A minibinder on the strands of an Arm DNA-binding domain

The surface covered by this binder lies on an Arm DNA-binding domain-containing protein from Pseudomonadota. It consists mostly of β-strands and their adjoining loops, where aromatic and aliphatic side chains lie among lysines and arginines. All structures and outcomes described here are computed, and none rests on a binding measurement.

The target sequence is: MALTARQVETARPKEKDYKLSDERGLYLLVKTTGARYWRLKYRIAGKEKKLALGVYPDVSLAEARIKRVKR

The 75-residue binder starts as: SMIQYLRARVPRDEARAVRRKIKRIIKKFPGATLREIPAGDYVIYEISVEVYESTDDADIEALIDLVEPYQFAAQ

The two are predicted to dock like this:
Amino acid sequence: MALTARQVETARPKEKDYKLSDERGLYLLVKTTGARYWRLKYRIAGKEKKLALGVYPDVSLAEARIKRVKR
Amino acid sequence: SMIQYLRARVPRDEARAVRRKIKRIIKKFPGATLREIPAGDYVIYEISVEVYESTDDADIEALIDLVEPYQFAAQ
């Protein structure tokens, strides 16, 4: 299920780190500190790896989706 | 392979220590690049490393964890 810009903007920290999933491996990692980092899950030879795409709000949802395509 | 790009804005008085840590980690990644850009009271670091199936996850995670607190919002 795709994220909305509002979901990203209003995400707040919880007692544990959590993820908000977009599509095609993109997700927002929300840290207990309130920091929000863009990550992309991808595979190389069957192994799942994680790519750091930047920090919200420096990198917007739209920009994160663009970075996902350019990988 | 996949390219991991990282950009950090580090206070000048922390820059030497952070640069040393970055250089130690990226030595494990042949062909890694580190660009240093002075920016007043800060130094900007641009880092590229290539991630392969064989890359130790601990090494890439260490680099990301070191750099992420210094990531910055555009002004």
């Amino acid at each position: 299920m795709a994220l909305t810009a509002r979901q990203v903007e209003t995400a707040r920290p919880k007692e544990k780190d959590y993820k908000l999933s977009d599509e095609r491996g993109l997700y927002l990692l929300v840290k207990t500190t309130g920091a929000r980092y863009w990550r992309l899950k991808y595979r190389i030879a069957g192994k799942e790896k994680k790519l750091a795409l930047g920090v919200y709000p420096d990198v917007s949802l739209a920009e994160a989706r663009i970075k996902r395509v350019k990988r | 392979s996949m390219i991991q790009y990282l950009r950090a804005r580090v206070p000048r008085d922390e820059a030497r220590a952070v640069r040393r840590k970055i250089k130690r980690i990226i030595k494990k990644f042949p062909g890694a690049t580190l660009r240093e850009i002075p920016a007043g009271d800060y130094v900007i670091y641009e880092i590229s490393v290539e991630v392969y199936e064989s890359t130790d996850d601990a090494d890439i995670e260490a680099l990301i964890d070191l750099v992420e607190p210094y990531q910055f919002a555009a002004q």

Each design is made from, and compared with, the best one so far, called the template. The first template is the starting binder, which has no reliably modelled position on the target.

With E68→N, the binder is predicted to grip the target worse. The replacement removes a negative charge from the binder's second helix, which may be a disadvantage against a basic surface. Neither version docks convincingly, so no particular contact can be blamed. E68 stays.

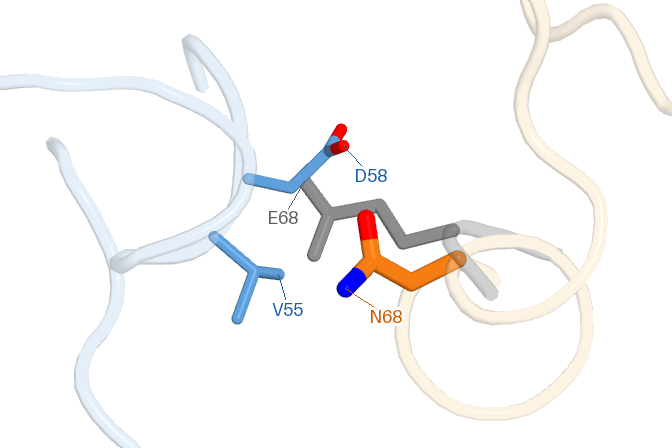
E68→N near target V55 and D58, with the old binder laid onto the new pose; in the close-ups the old side chain is gray, the new one orange and target residues blue. In every panel, a dashed line is a polar contact in that particular model; only those that persist from model to model count as bonds in the text.

The I64→R variant's predicted affinity for the target decreases. A branched hydrocarbon in the same helix gives way to a long, positively charged side chain. Repulsion from the target's lysines and arginines is plausible, but the placement remains too uncertain to show it. I64 is retained.

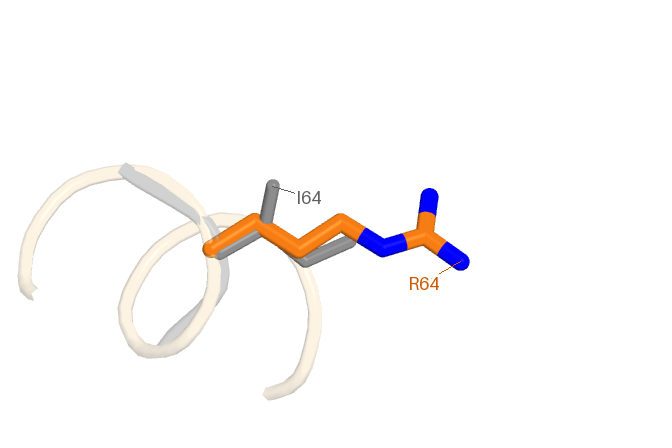
I64→R, with the old binder laid onto the new pose and no target residue close enough to be drawn.

Next to the template, the L6→M variant is predicted to bind worse. Methionine keeps this position in the binder's first strand nonpolar, but is unbranched and more flexible than leucine. There is still no dependable model of the complex to explain the difference, and L6 stays.

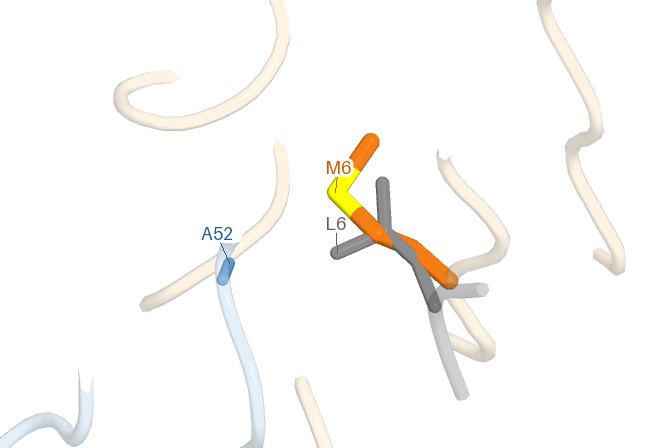
L6→M and target A52.

After the paired replacements M2→I and V51→I, predicted binding improves. The binder now takes up a defined position. I2, in its first strand, rests against target Y42 and L51, while I51, in its third strand, lies against target K49. Isoleucine is well suited to strands and offers a compact nonpolar surface, which can meet an aromatic ring, a leucine or the hydrocarbon stem of a lysine. The credit cannot be divided between the two replacements, and both enter the template.

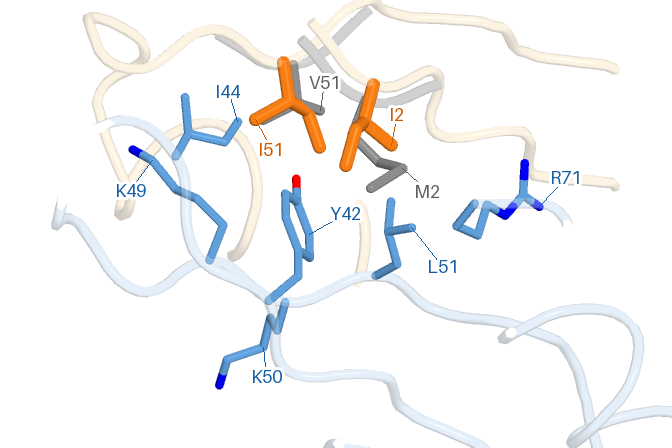
M2→I and V51→I with target Y42, I44, K49, K50, L51 and R71.

Once I64→H is made, the binder is expected to bind about as before. The isoleucine sits against target A52, whereas the histidine ring reaches R39 and L51 as well. Elsewhere, binder Q71 settles against target V55, but binder E61 loses its salt bridge to target K50. The gains and the loss may cancel, and the template keeps I64.

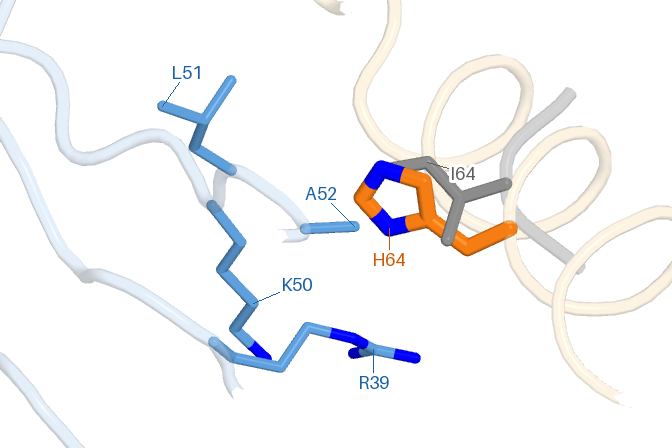
I64→H with target R39, K50, L51 and A52.

For this binder, L6→A is predicted to hinder binding. L6 only grazes target A52, yet with alanine in its place the binder no longer has a well-defined position. So light a contact hardly explains the result. Since methionine also fares worse here, leucine's particular shape may support the binder's own structure. It is kept.

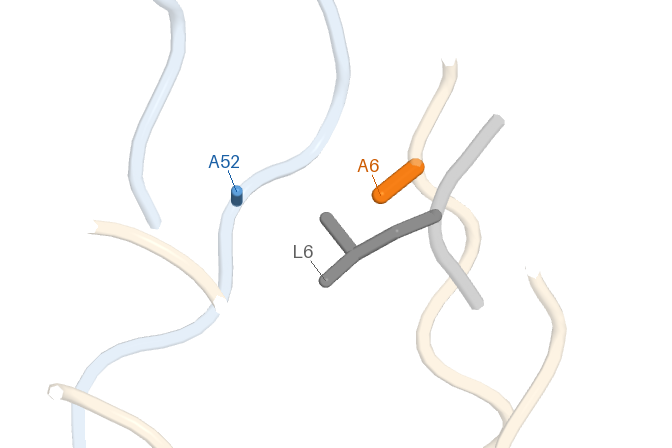
L6→A and target A52.

With L6→W and I51→L together, the binder is predicted to grip the target far worse. In the template, L6 brushes target A52 and I51 lies against target K49, but the variant cannot be placed with any assurance. The bulky tryptophan could crowd the first strand, or the leucine could fit poorly in the third. This design cannot separate the two effects, and neither replacement is kept.

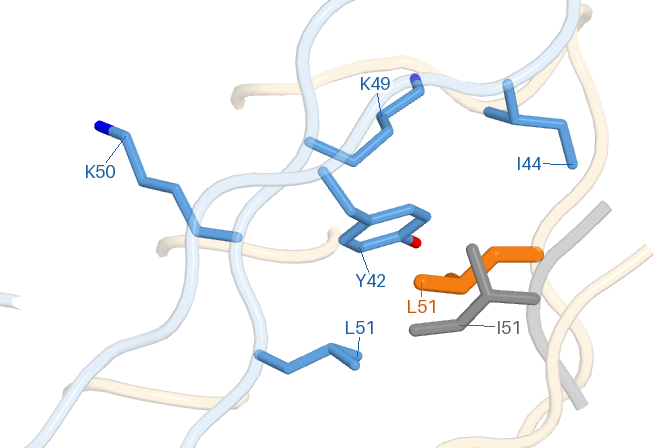
I51→L, one of the paired replacements, with target Y42, I44, K49, K50 and L51.

The Q71→M variant's predicted affinity increases. In a loop near the binder's C-terminus, the glutamine lightly touches target Y37, G54 and V55, and the methionine stays in light contact with G54 and V55. The contacts alone do not explain the gain. A side chain of similar length without the polar amide may be easier to shield from water beside glycine and valine. M71 joins the template.

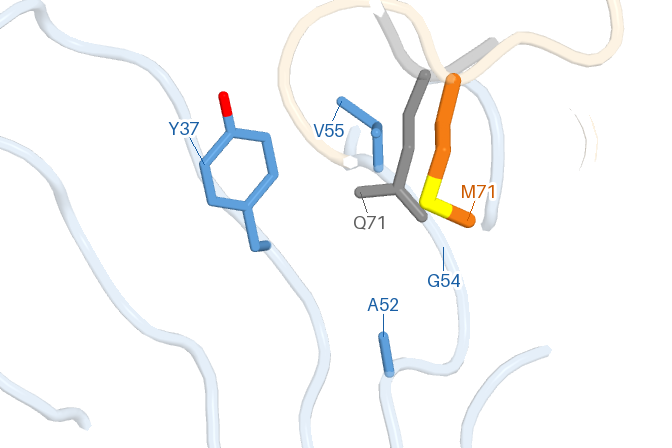
Q71→M with target Y37, A52, G54 and V55.

Compared with the template, the M71→A variant is predicted to bind far worse. Alanine sits more firmly against target V55 than methionine does, but no longer touches G54, and the salt bridge from binder D65 to target R39 disappears. The short side chain may let this end of the binder shift at the expense of the neighbouring helix. Position 71 thus seems to need length as well as nonpolar character, and M71 stays.

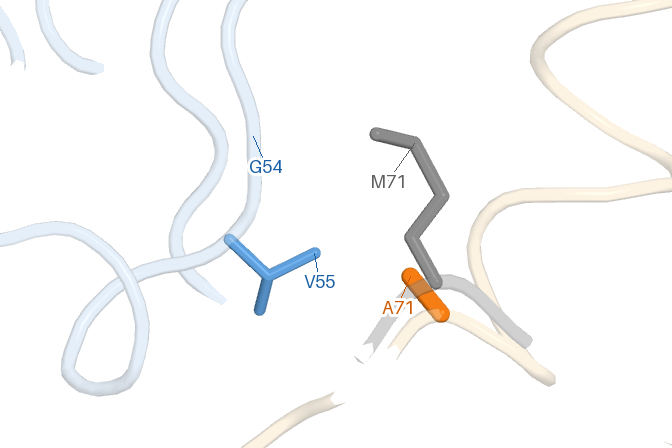
M71→A with target G54 and V55.

Modelled binding deteriorates after Y52→L. Both side chains, in the loop following the binder's third strand, make only glancing contact with target I44 and K49, and binder M71 even moves closer against target G54. These contacts do not account for the decline. The tyrosine ring may help shape the loop, and it is retained.

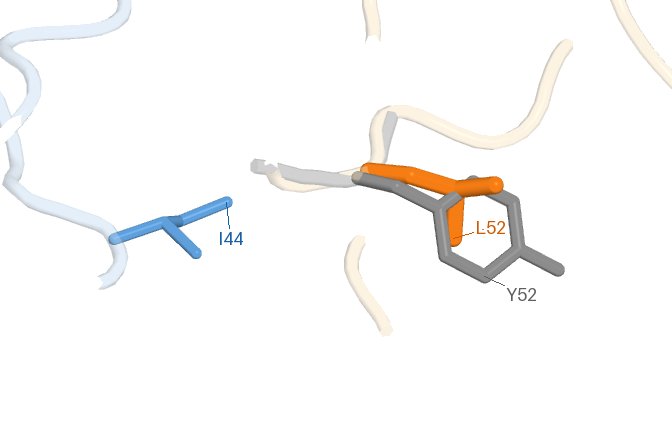
Y52→L and target I44.

Once P69→L is introduced, the binder is expected to bind much more loosely. The proline, in the second helix, skims target Y37, while the leucine finds no lasting partner. Binder E68 gains a backbone hydrogen bond to Y37, and binder M71 presses against target G54 and V55, so added contacts evidently do not guarantee a better design. Proline restricts the backbone and may set the path of the chain as it leaves the helix. P69 stays.

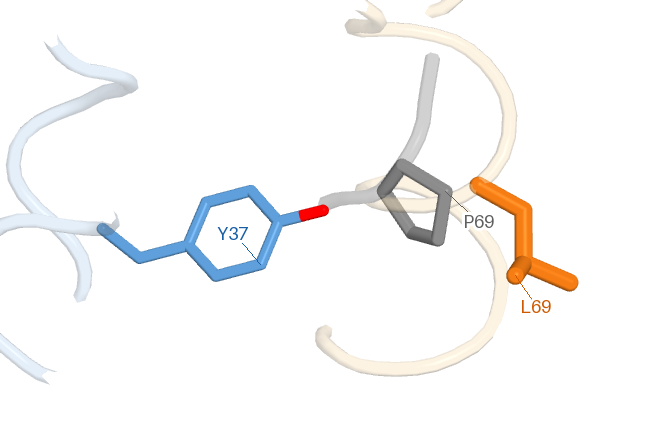
P69→L and target Y37.

For this binder, E61→D is predicted to help binding. The glutamate, in the second helix, forms salt bridges with target R39 and K50. Aspartate, shorter by a methylene group, pairs with K50 alone, and binder M71 comes to rest against target G54. A less flexible acid may give up less freedom on pairing, or may let the helix seat better. D61 is carried forward.

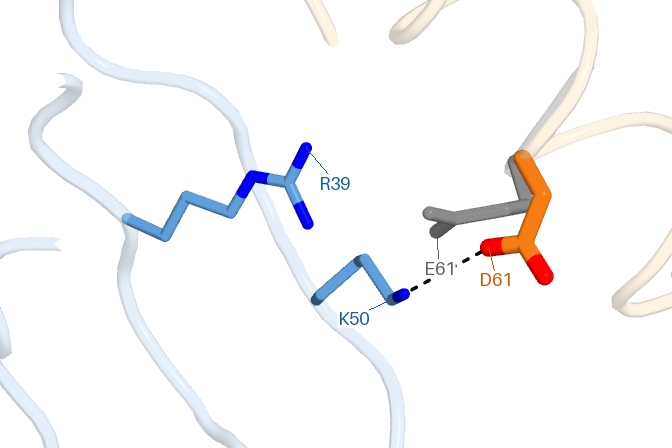
E61→D with target R39 and K50.

With E53→A, the binder is predicted to grip the target better. In the loop after the third strand, the glutamate lies against target I44 and A45 and makes a backbone hydrogen bond to K49. Alanine gives up the A45 contact but keeps the hydrogen bond and the packing on I44. The likely benefit is that a charged group no longer sits beside nonpolar residues without a salt bridge to compensate. A53 becomes part of the template.

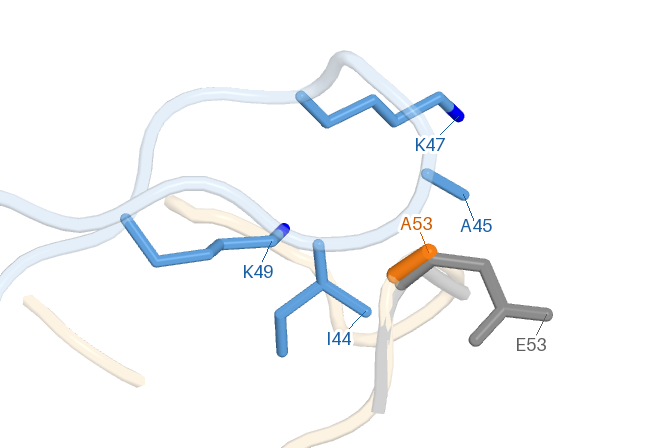
E53→A with target I44, A45, K47 and K49.

The R16→G variant's predicted affinity is roughly maintained. Neither residue, in the binder's first helix, makes sustained contact with the target. Glycine generally destabilizes helices, but no clear cost appears at this position away from the interface. The template keeps R16.

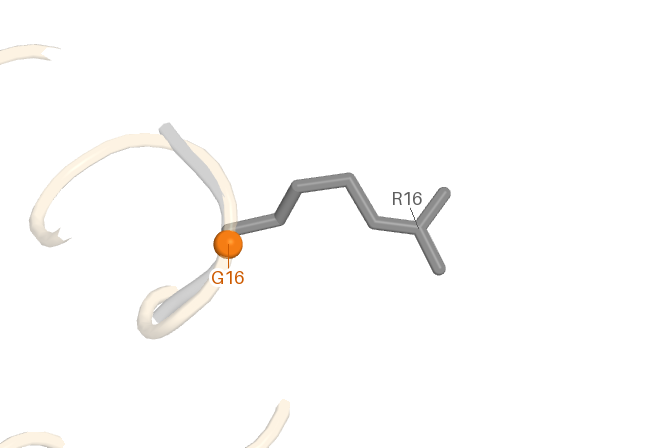
R16→G, with no target residue close enough to be drawn.

Next to the template, the I3→T variant is predicted to bind about equally well. Both residues, in the first strand, just brush target L51. Threonine preserves the branching close to the backbone that suits a strand, and its hydroxyl seems to matter little at so marginal a contact. I3 remains.

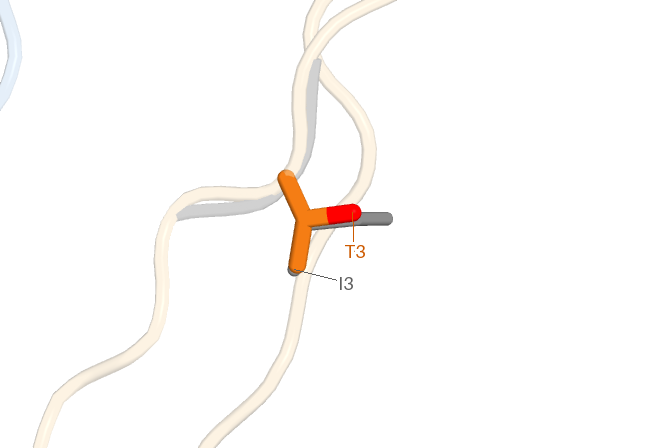
I3→T, with no target residue close enough to be drawn.

Predicted binding deteriorates sharply after I51→L alone. Isoleucine's firm contact with target K49 gives way to faint contacts with Y42, I44, K50 and L51. Binder I64 also comes away from target K50, and binder M71 from target G54. Moving the branch one carbon outward appears to unseat the binder well beyond this position. The replacement could therefore account for the earlier decline alongside L6→W, leaving the effect of tryptophan itself unknown. I51 is kept.

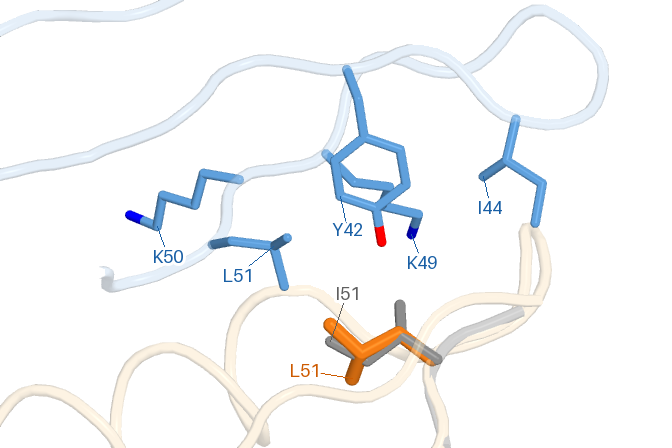
I51→L with target Y42, I44, K49, K50 and L51.

The best design overall carries M2→I, V51→I, E53→A, E61→D and Q71→M. It is predicted to bind far better than the starting binder, and its interface is modelled with confidence.

Its sequence is: SIIQYLRARVPRDEARAVRRKIKRIIKKFPGATLREIPAGDYVIYEISVEIYASTDDADIDALIDLVEPYMFAAQ

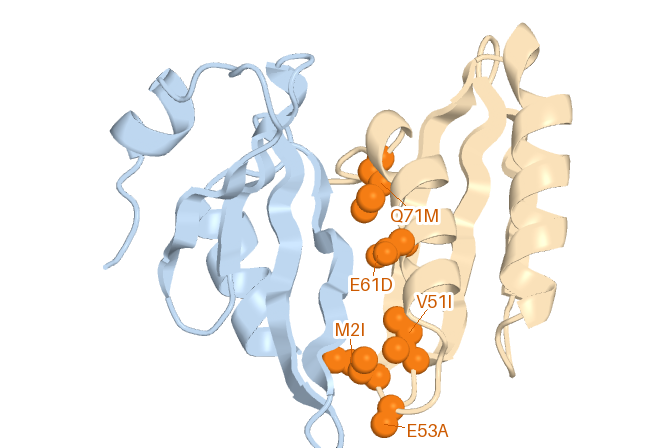
The whole final complex, with the target pale blue, the binder pale orange and side chains that differ from the start shown as orange spheres.

On this target, the predictions favor nonpolar packing along the strands, combined with acids that meet the basic side chains. Binder I2 covers target Y42, L51 and R71, and binder I51 lies against K49. Binder A53 meets I44, I64 meets K50 and A52, and M71 meets A52 and G54. The favored side chains are isoleucine at 51, a small uncharged one at 53 and a long nonpolar one at 71, while 64 also tolerates histidine.

Among the acids, binder D57 pairs with target K49, D61 with K50, and D65 and E68 with R39, with E68 also resting on Y37. Aspartate is preferred to glutamate at 61. Hydrogen bonds involving the backbone link binder Q4 to target A52, A53 and T55 to K49, and A73 to D58, although Q4, T55, D57, D65 and A73 are never varied.

The predictions weigh most heavily against leucine at binder positions 51 and 69 and alanine at 71. They also favor keeping L6 and Y52 despite their light contacts and, on less certain structural evidence, avoiding arginine at 64 and asparagine at 68.